Side-chain replacements in a nanobody designed against a bacterial Knr4/Smi1-like protein

The target was a bacterial Knr4/Smi1-like domain-containing protein, with this sequence: METITQLLNEIEKSLQQLDHSCLVHLNPGISSQQIQELFEKIPLQPTQDLRALYTWRNGSEDSEGITLGELAFFPGFYLMSLEESIQTYLELRARNGWDKSWFPIFASGGGDFYAMNLTSEGQGQILGFYVFEEEAQVEYWSLKSMLATLKACYEQGIIFRNEQGYLDMDYRKHAEIAHDINPDLKIWLEFLKEI

The starting nanobody, numbered sequentially rather than by an antibody scheme, was: QVQLQESGGGLVEAGGSLRLSCLGSGLNFEYSSMGWFRQAPGKEREFVASINSSGYRKNYADSVKGRFTISRDNAKNTVYLQMSSLKPEDTAVYYCAGLDDDQNVVWGQGTQVTVSS

Predicted starting complex, target first:
């Protein structure tokens, strides 16, 4: 069974093989003490999976002169720095449709997020929040299974760089892998039926 | 300064087809989710379809599922709504939706679709 760090290292190899620029823009990992100190600013506690993530790398910032496509960790989304995630959580928790237990990890830059459910009942499930959808849906059972899905998609060439240099993917094949690694999620069952 | 401009509406007979377009400016189109909504006379504006920035994720209202298709061409900063098997109940003003830099919803001016029996 692969660890979060092992999965991230394999995704890093795939990003290097694609010659994708997001690796140049990833901030260095931060210490467990720094992670705890940042989480003290909000009423949520980091899981071990989140600690492993931010110890590996502290995401990227959406900044002038760098396109969001250059930052993308997977199609359409960049890994937020922990500082950005904390600030974004404080802004989102007051908004209609955002649950106070959802901690944003990946951002599109256009209002969409992937977030971890940090309640004990949520067990670290990963939700896709899409601004024009009526409700967020669980898309991966954990950060580990999300990274395993992405790793498999990278290794099989399902995620690739398109003609414009953006990360793109074969969404049907991604859904097949997501369903296999994250069984019994309504979103993938419904997507695959609509072929 | 986000601006959205719909086009392609008109009068069509029941069972017919139309293709709506929405040209966006002033937004980072390839990173933005986009939506189509509609408002019939005397009714609230309702969701029709949405598409994420890559086009990977599409959603439809139950009333249009199987008949309407949302798509996008990021090189042209354009979102489309292909409407087929149109019914008189589809008669409405159709609005394109996006987000500005403050994450407020921005609407286009709307385009009228009228489906006659």
């Amino acid at each position: 069974m692969e660890t979060i760090t092992q999965l991230l290292n394999e995704i890093e190899k795939s990003l290097q093989q694609l010659d994708h620029s997001c690796l140049v823009h990833l901030n260095p990992g931060i210490s467990s003490q720094q992670i705890q100190e940042l989480f003290e600013k909000i009423p949520l506690q980091p899981t071990q999976d989140l600690r492993a993530l931010y110890t590996w790398r502290n995401g990227s910032e959406d900044s002038e002169g760098i396109t969001l496509g250059e930052l993308a960790f997977f199609p359409g989304f960049y890994l937020m720095s922990l500082e950005e995630s904390i600030q974004t959580y404080l802004e989102l928790r007051a908004r209609n449709g955002w649950d106070k237990s959802w901690f944003p990890i990946f951002a599109s830059g256009g209002g969409d997020f992937y977030a971890m459910n940090l309640t004990s009942e949520g067990q670290g499930q990963i939700l896709g929040f899409y601004v024009f959808e009526e409700e967020a849906q669980v898309e991966y059972w954990s950060l580990k299974s999300m990274l395993a899905t992405l790793k498999a998609c990278y290794e099989q060439g399902i995620i690739f760089r398109n003609e414009q240099g953006y990360l793109d993917m074969d969404y049907r094949k991604h859904a097949e892998i997501a369903h296999d690694i994250n069984p019994d999620l309504k979103i993938w069952l419904e997507f695959l039926k609509e072929i | 300064q986000v601006q959205l401009q719909e086009s392609g509406g008109g009068l069509v007979e029941a069972g017919g087809s139309l293709r709506l377009s929405c040209l966006g400016s002033g937004l980072n189109f390839e990173y933005s989710s986009m939506g189509w909504f509609r408002q019939a006379p005397g009714k609230e504006r309702e969701f029709v379809a949405s598409i994420n920035s890559s086009g990977y994720r599409k959603n439809y209202a139950d009333s249009v599922k199987g008949r309407f298709t949302i798509s996008r061409d990021n090189a042209k900063n354009t979102v489309y709504l292909q409407m087929s098997s149109l019914k008189p109940e589809d008669t409405a003003v159709y609005y394109c939706a996006g987000l500005d830099d403050d994450q407020n919803v921005v609407w286009g001016q709307g385009t009228q679709v009228t489906v006659s029996s």

All structures and binding outcomes here were predicted by computation, and none was measured.

The first candidate carried R57->H in the binder's CDR2. R57 had rested against target Y130 and formed salt bridges with target E133 and E139. What the replacement did, basically, was sharply reduce predicted binding. The variant could not be placed reliably on the target. Histidine is shorter than arginine and mostly uncharged, so it probably could not sustain the pairing with the glutamates. The starting design remained the current lead.

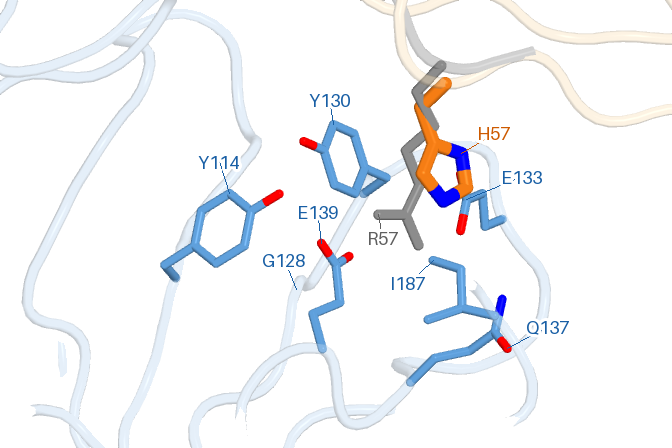
R57->H laid onto the earlier design's pose, with the old side chain gray, the new one orange and target residues, including Y130, E133 and E139, blue. Each close-up shows one of several predicted models, with close polar atoms joined by dashes; only those that persist from model to model count as bonds in the text.

The next candidate combined S32->A in CDR1 with Y56->R in CDR2. S32 had only grazed target G110, while Y56 had lain against target M169 and Y171. Versus the current lead, the pair was predicted to bind worse, and it was dropped. Again no dependable pose emerged. Putting a charge against a largely nonpolar patch may have been costly, but the effects of the two replacements could not be separated.

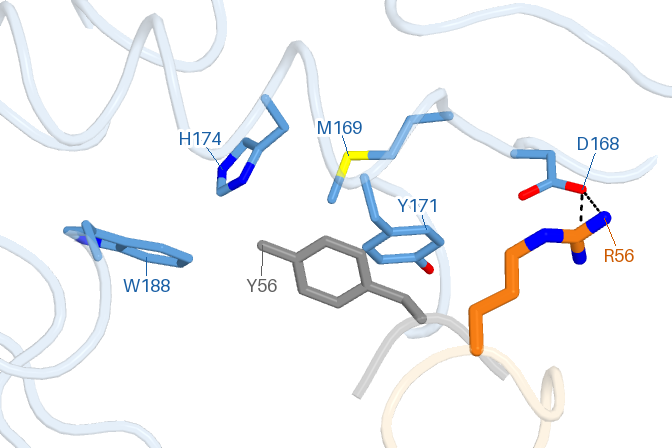
Y56->R, shown with target D168, M169, Y171, H174 and W188.

In CDR3, D101->S and Q103->L were tried together. D101 had made no lasting contact, and Q103 had just brushed target R95 and G111. These replacements rendered the binder more potent in predicted binding, and both entered the current lead. S101 still had no steady partner, but L103 made a backbone hydrogen bond to target R95 and settled against target F113. Elsewhere, binder K65 lost its salt bridge to target E194, and binder L99 and V105 came away from target F132. Leucine meeting an aromatic ring was a plausible source of the gain, although neither replacement was tested alone.

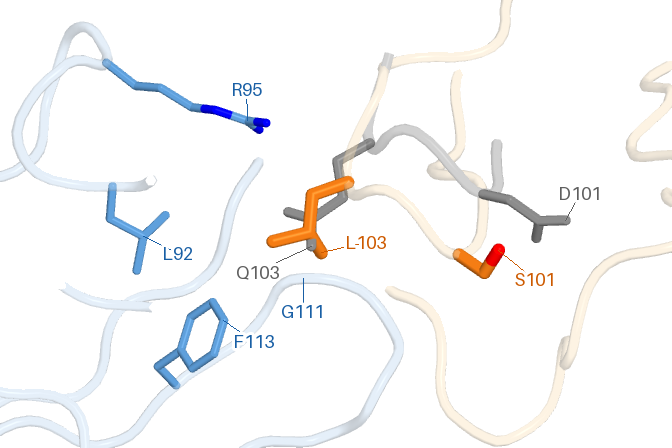
Q103->L and D101->S, shown with target L92, R95, G111 and F113.

S50->R changed a CDR2 serine that had sat against target F132. Its effect was to leave predicted binding about as it was, so it was not kept. The arginine reached target Y130, F132 and E133, hydrogen-bonded to the backbone of target V131 and formed a salt bridge with E133. Meanwhile, binder N59 lost its hydrogen bond to that glutamate. The new interactions may have partly substituted for an existing one, with little net benefit.

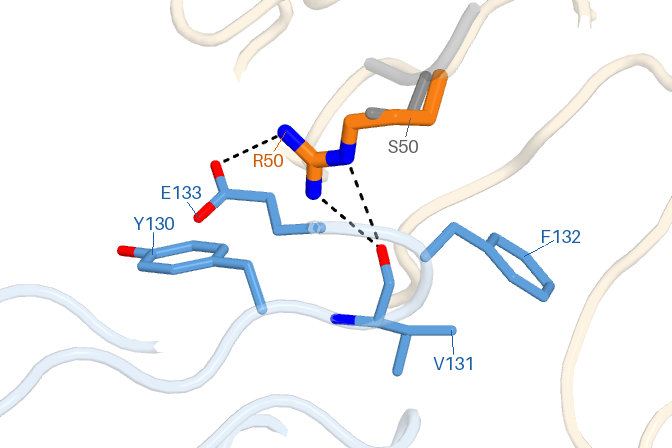
S50->R, shown with target Y130, V131, F132 and E133.

S33->T added a methyl group to a CDR1 residue that had hydrogen-bonded to target D112 and touched target F132. Compared with the current lead, this candidate bound worse in the prediction and was set aside. Threonine kept the hydrogen bond but leaned on target V131 instead of F132. Binder S50 also lost contact with F132, while binder S54 gained a hydrogen bond to target Y171. The branched side chain probably disturbed the fit around the phenylalanine.

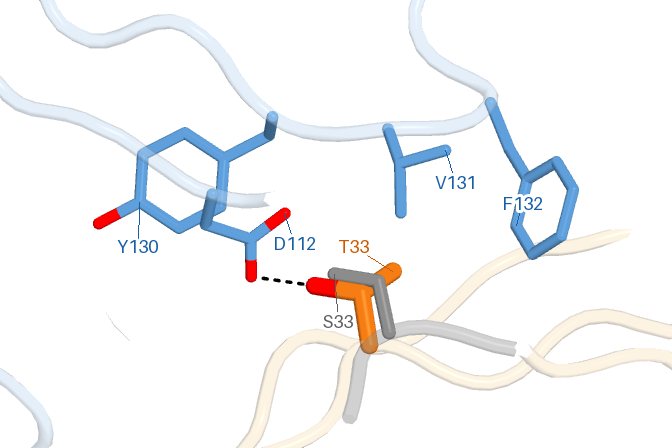
S33->T, shown with target D112, Y130, V131 and F132.

N104->E placed an acid at a CDR3 position that had scarcely reached target R95. It made the binder neither clearly more nor less potent in modelled binding, and N104 stayed. The glutamate did form a salt bridge with R95, and binder V105 regained target F132. Charged groups give up favorable interactions with water when they pair, which may explain why the bridge brought no evident advantage.

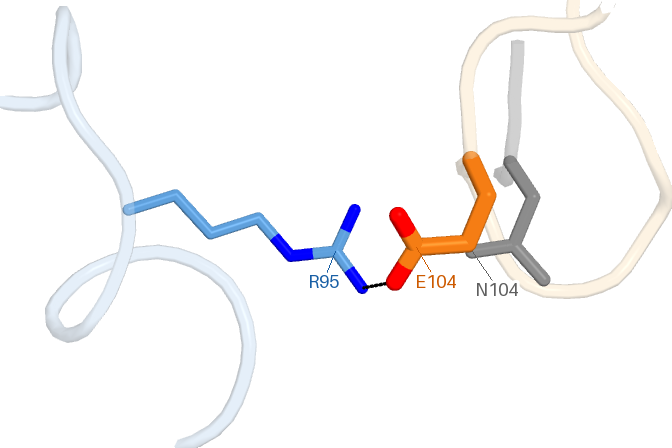
N104->E, shown with target R95.

L99->V shortened a CDR3 side chain that had contacted target G111 and V131. What this did was boost predicted binding greatly, and the candidate became the current lead. Valine lay against target G110, V131 and F132, and binder V105 returned to F132. The more compact side chain probably let the loop close around V131 and F132. The V105 contact alone seemed an insufficient explanation, since it had also appeared with N104->E.

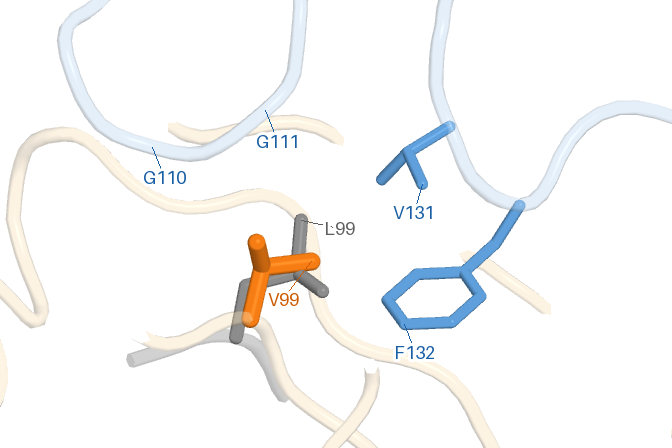
L99->V, shown with target G110, G111, V131 and F132.

N52->D introduced a negative charge in CDR2, where the asparagine had rested on target Y130. Versus the current lead, the candidate was predicted to bind better, and D52 was carried forward. Aspartate, nearly identical in shape, kept the Y130 contact, while binder Y31 lost a backbone hydrogen bond to target S108. These contacts did not explain the improvement.

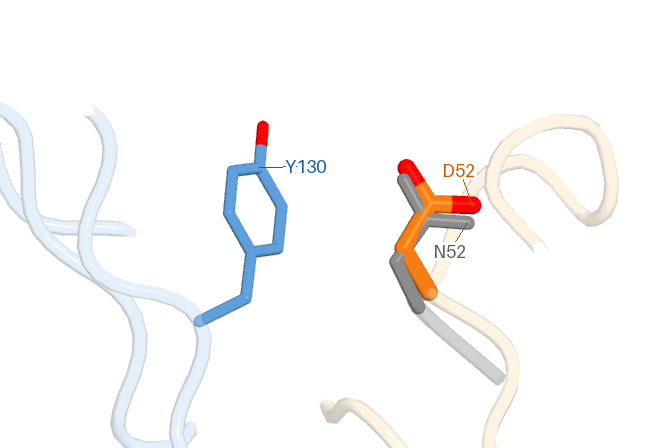
N52->D, shown with target Y130.

D102->S removed a charge from a CDR3 residue that had made a backbone hydrogen bond to target R95. The replacement left the binder about equally potent in computed binding and was not adopted. Serine made the same bond. An interaction through the backbone can survive a change of side chain, which likely accounted for the tolerance.

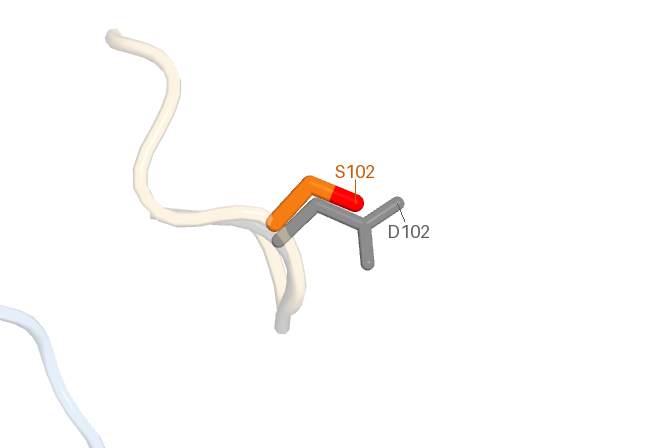
D102->S, with no target residue near enough to be drawn.

A97->M enlarged a residue at the base of CDR3 that had touched target F132. The result was a large fall in predicted binding, so alanine stayed. Methionine still met F132, but binder V99 lost that ring, and binder N59 lost both its hydrogen bond and its packing with target E133. New contacts, a backbone hydrogen bond between binder S101 and target G109 and packing of binder L103 against target R95, did not compensate. The longer side chain probably crowded the space occupied by F132 and shifted the interface.

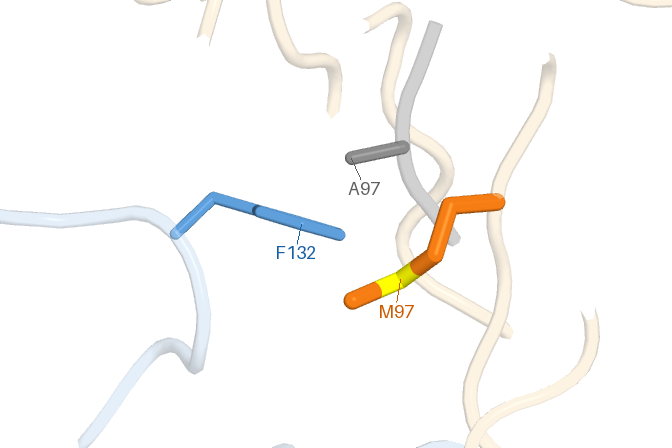
A97->M, shown with target F132.

V99->Y revisited the CDR3 position where valine contacted target V131 and F132. Against the current lead, this candidate was computed to bind worse, and valine was retained. Tyrosine touched target G110, G111 and V131 but missed F132, much as leucine had just before its replacement. Taken together, the three residues suggested that a compact side chain fitted here better than a longer or aromatic one.

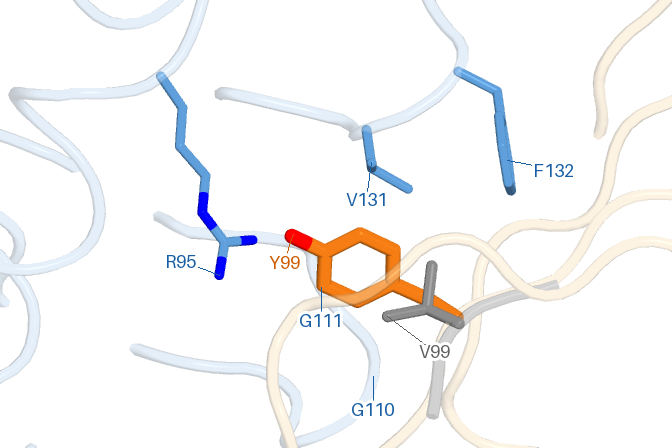
V99->Y, shown with target R95, G110, G111, V131 and F132.

M34->L altered a CDR1 residue with only a glancing contact to target F132. It rendered the binder no more or less potent in predicted binding, and the current lead was unchanged. Leucine's contact was just as marginal. This position usually points into a nanobody's core, so a similar hydrophobic residue probably changed little at the surface.

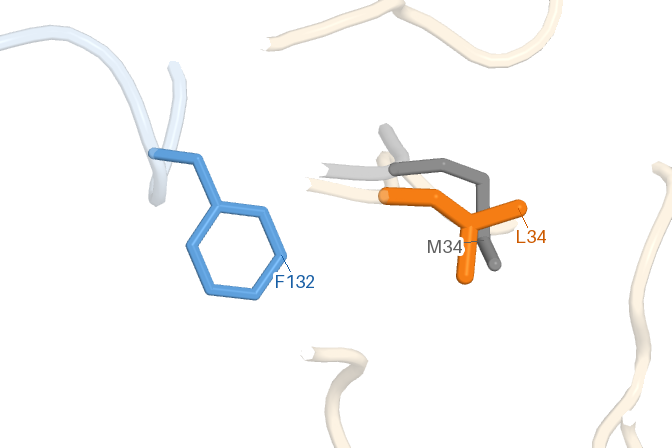
M34->L, shown with target F132.

S33->G removed the CDR1 side chain at the position that had hydrogen-bonded to target D112 and lain against target F132. Its effect was to reduce predicted binding, and serine was kept. Glycine only skimmed target G110, D112 and F132, with no hydrogen bond. Alongside the threonine result, this suggested that the site needed a hydroxyl group without extra bulk.

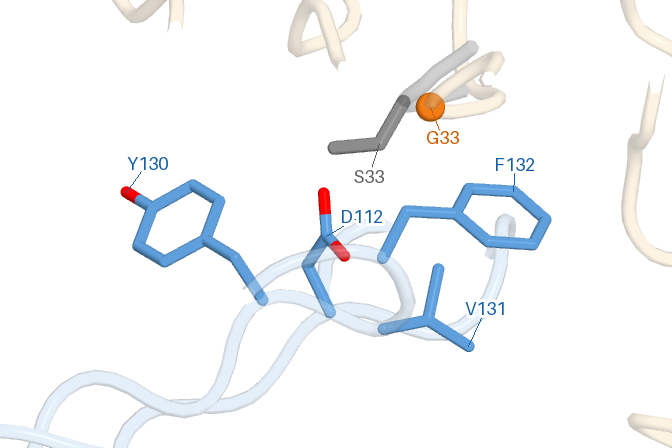
S33->G, shown with target D112, Y130, V131 and F132.

G35->N added a side chain where a CDR1 glycine had lightly touched target F132. Versus the current lead, the candidate was predicted to bind far worse and was discarded. Asparagine pressed against F132, but binder F37 and S50 lost their contacts with it. The room left by glycine had probably allowed the ring to reach F37 in the framework, and a polar amide was a poor substitute for that aromatic partner.

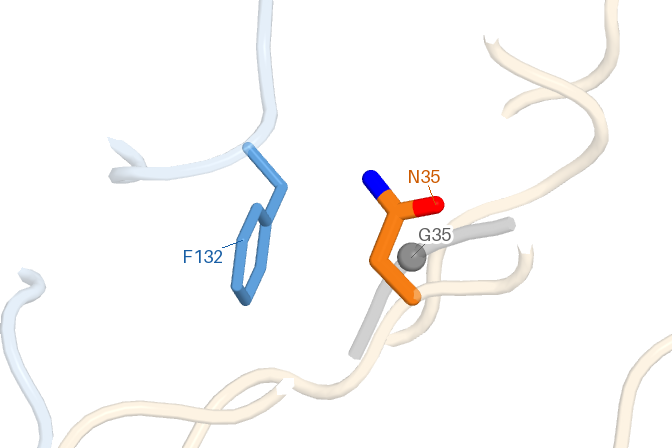
G35->N, shown with target F132.

Y56->L exchanged a CDR2 ring, which in the current lead rested on target Y171, for an aliphatic side chain. The binder came out about as potent in modelled binding, and tyrosine stayed. Leucine contacted target M169 and Y171. Binder E30 gained a hydrogen bond to target Y166 and binder Y31 reached target T67, while binder S50 and S54 lost target F132 and Y171, respectively. Nonpolar bulk appeared sufficient here, consistent with the poorer showing of the pair that included Y56->R.

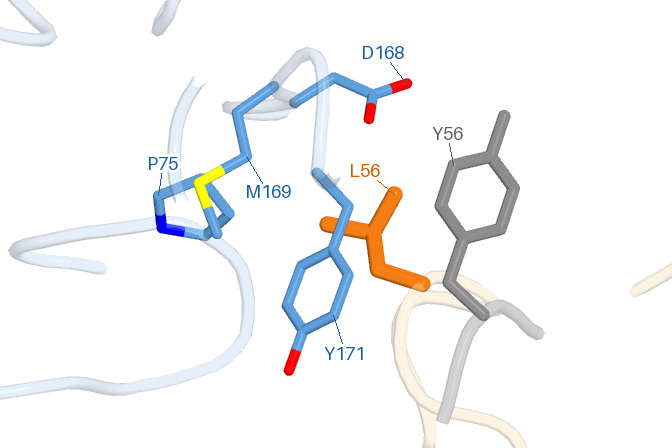
Y56->L, shown with target P75, D168, M169 and Y171.

Another candidate combined Y31->F with M34->L, both in CDR1. Y31 had lain against target L68 and hydrogen-bonded to the backbone of target G69, while M34 had grazed target F132. Together they left predicted binding essentially as it was, and neither was kept. Phenylalanine lacked the hydrogen bond but contacted target L68, G69 and Y166, and L34 remained at the fringe of F132. Since M34->L alone had been neutral, broader packing may have offset the missing hydroxyl.

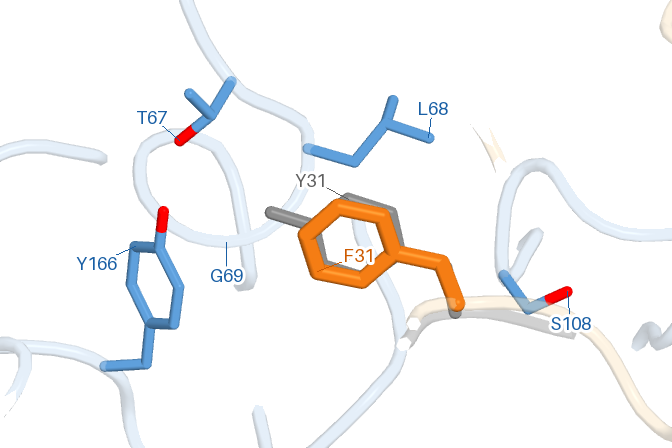
Y31->F, shown with target T67, L68, G69, S108 and Y166.

The best design overall carried N52->D, L99->V, D101->S and Q103->L. It was predicted to bind far better than the starting nanobody, with a confidently modelled interface. Its sequence was: QVQLQESGGGLVEAGGSLRLSCLGSGLNFEYSSMGWFRQAPGKEREFVASIDSSGYRKNYADSVKGRFTISRDNAKNTVYLQMSSLKPEDTAVYYCAGVDSDLNVVWGQGTQVTVSS

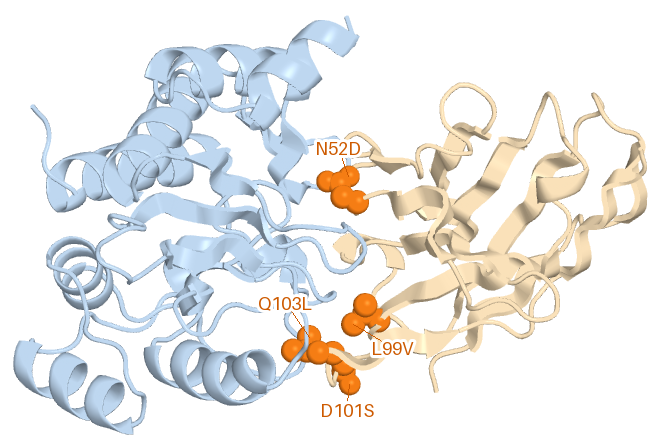
The whole final complex, with the target pale blue, the binder pale orange and the side chains that differ from the start as orange spheres.

Above all, the predictions favored a close-fitting pocket for target F132, lined by binder S33, F37, S50, A97, V99 and V105. Small residues served best at several points: glycine at 35, alanine at 97, valine at 99 and serine at 33, which also hydrogen-bonded to target D112. Beside this pocket, they favored arginine at binder position 57 to pair with target E133 and E139, supported by binder N59, and aspartate at 52 against target Y130.

Around the edges, the predictions accepted tyrosine or phenylalanine at binder position 31 against target L68, and tyrosine or leucine at 56 against target Y171. They favored L103 near target F113, at least in combination with S101, while binder positions 102 and 103 held target R95 through backbone hydrogen bonds. Extra salt bridges from positions 50 and 104 offered no clear predicted gain. The changes to avoid were giving up the arginine at 57, removing the hydroxyl at 33, and adding bulk at 33, 35, 97 or 99, where target F132 appeared to need the room.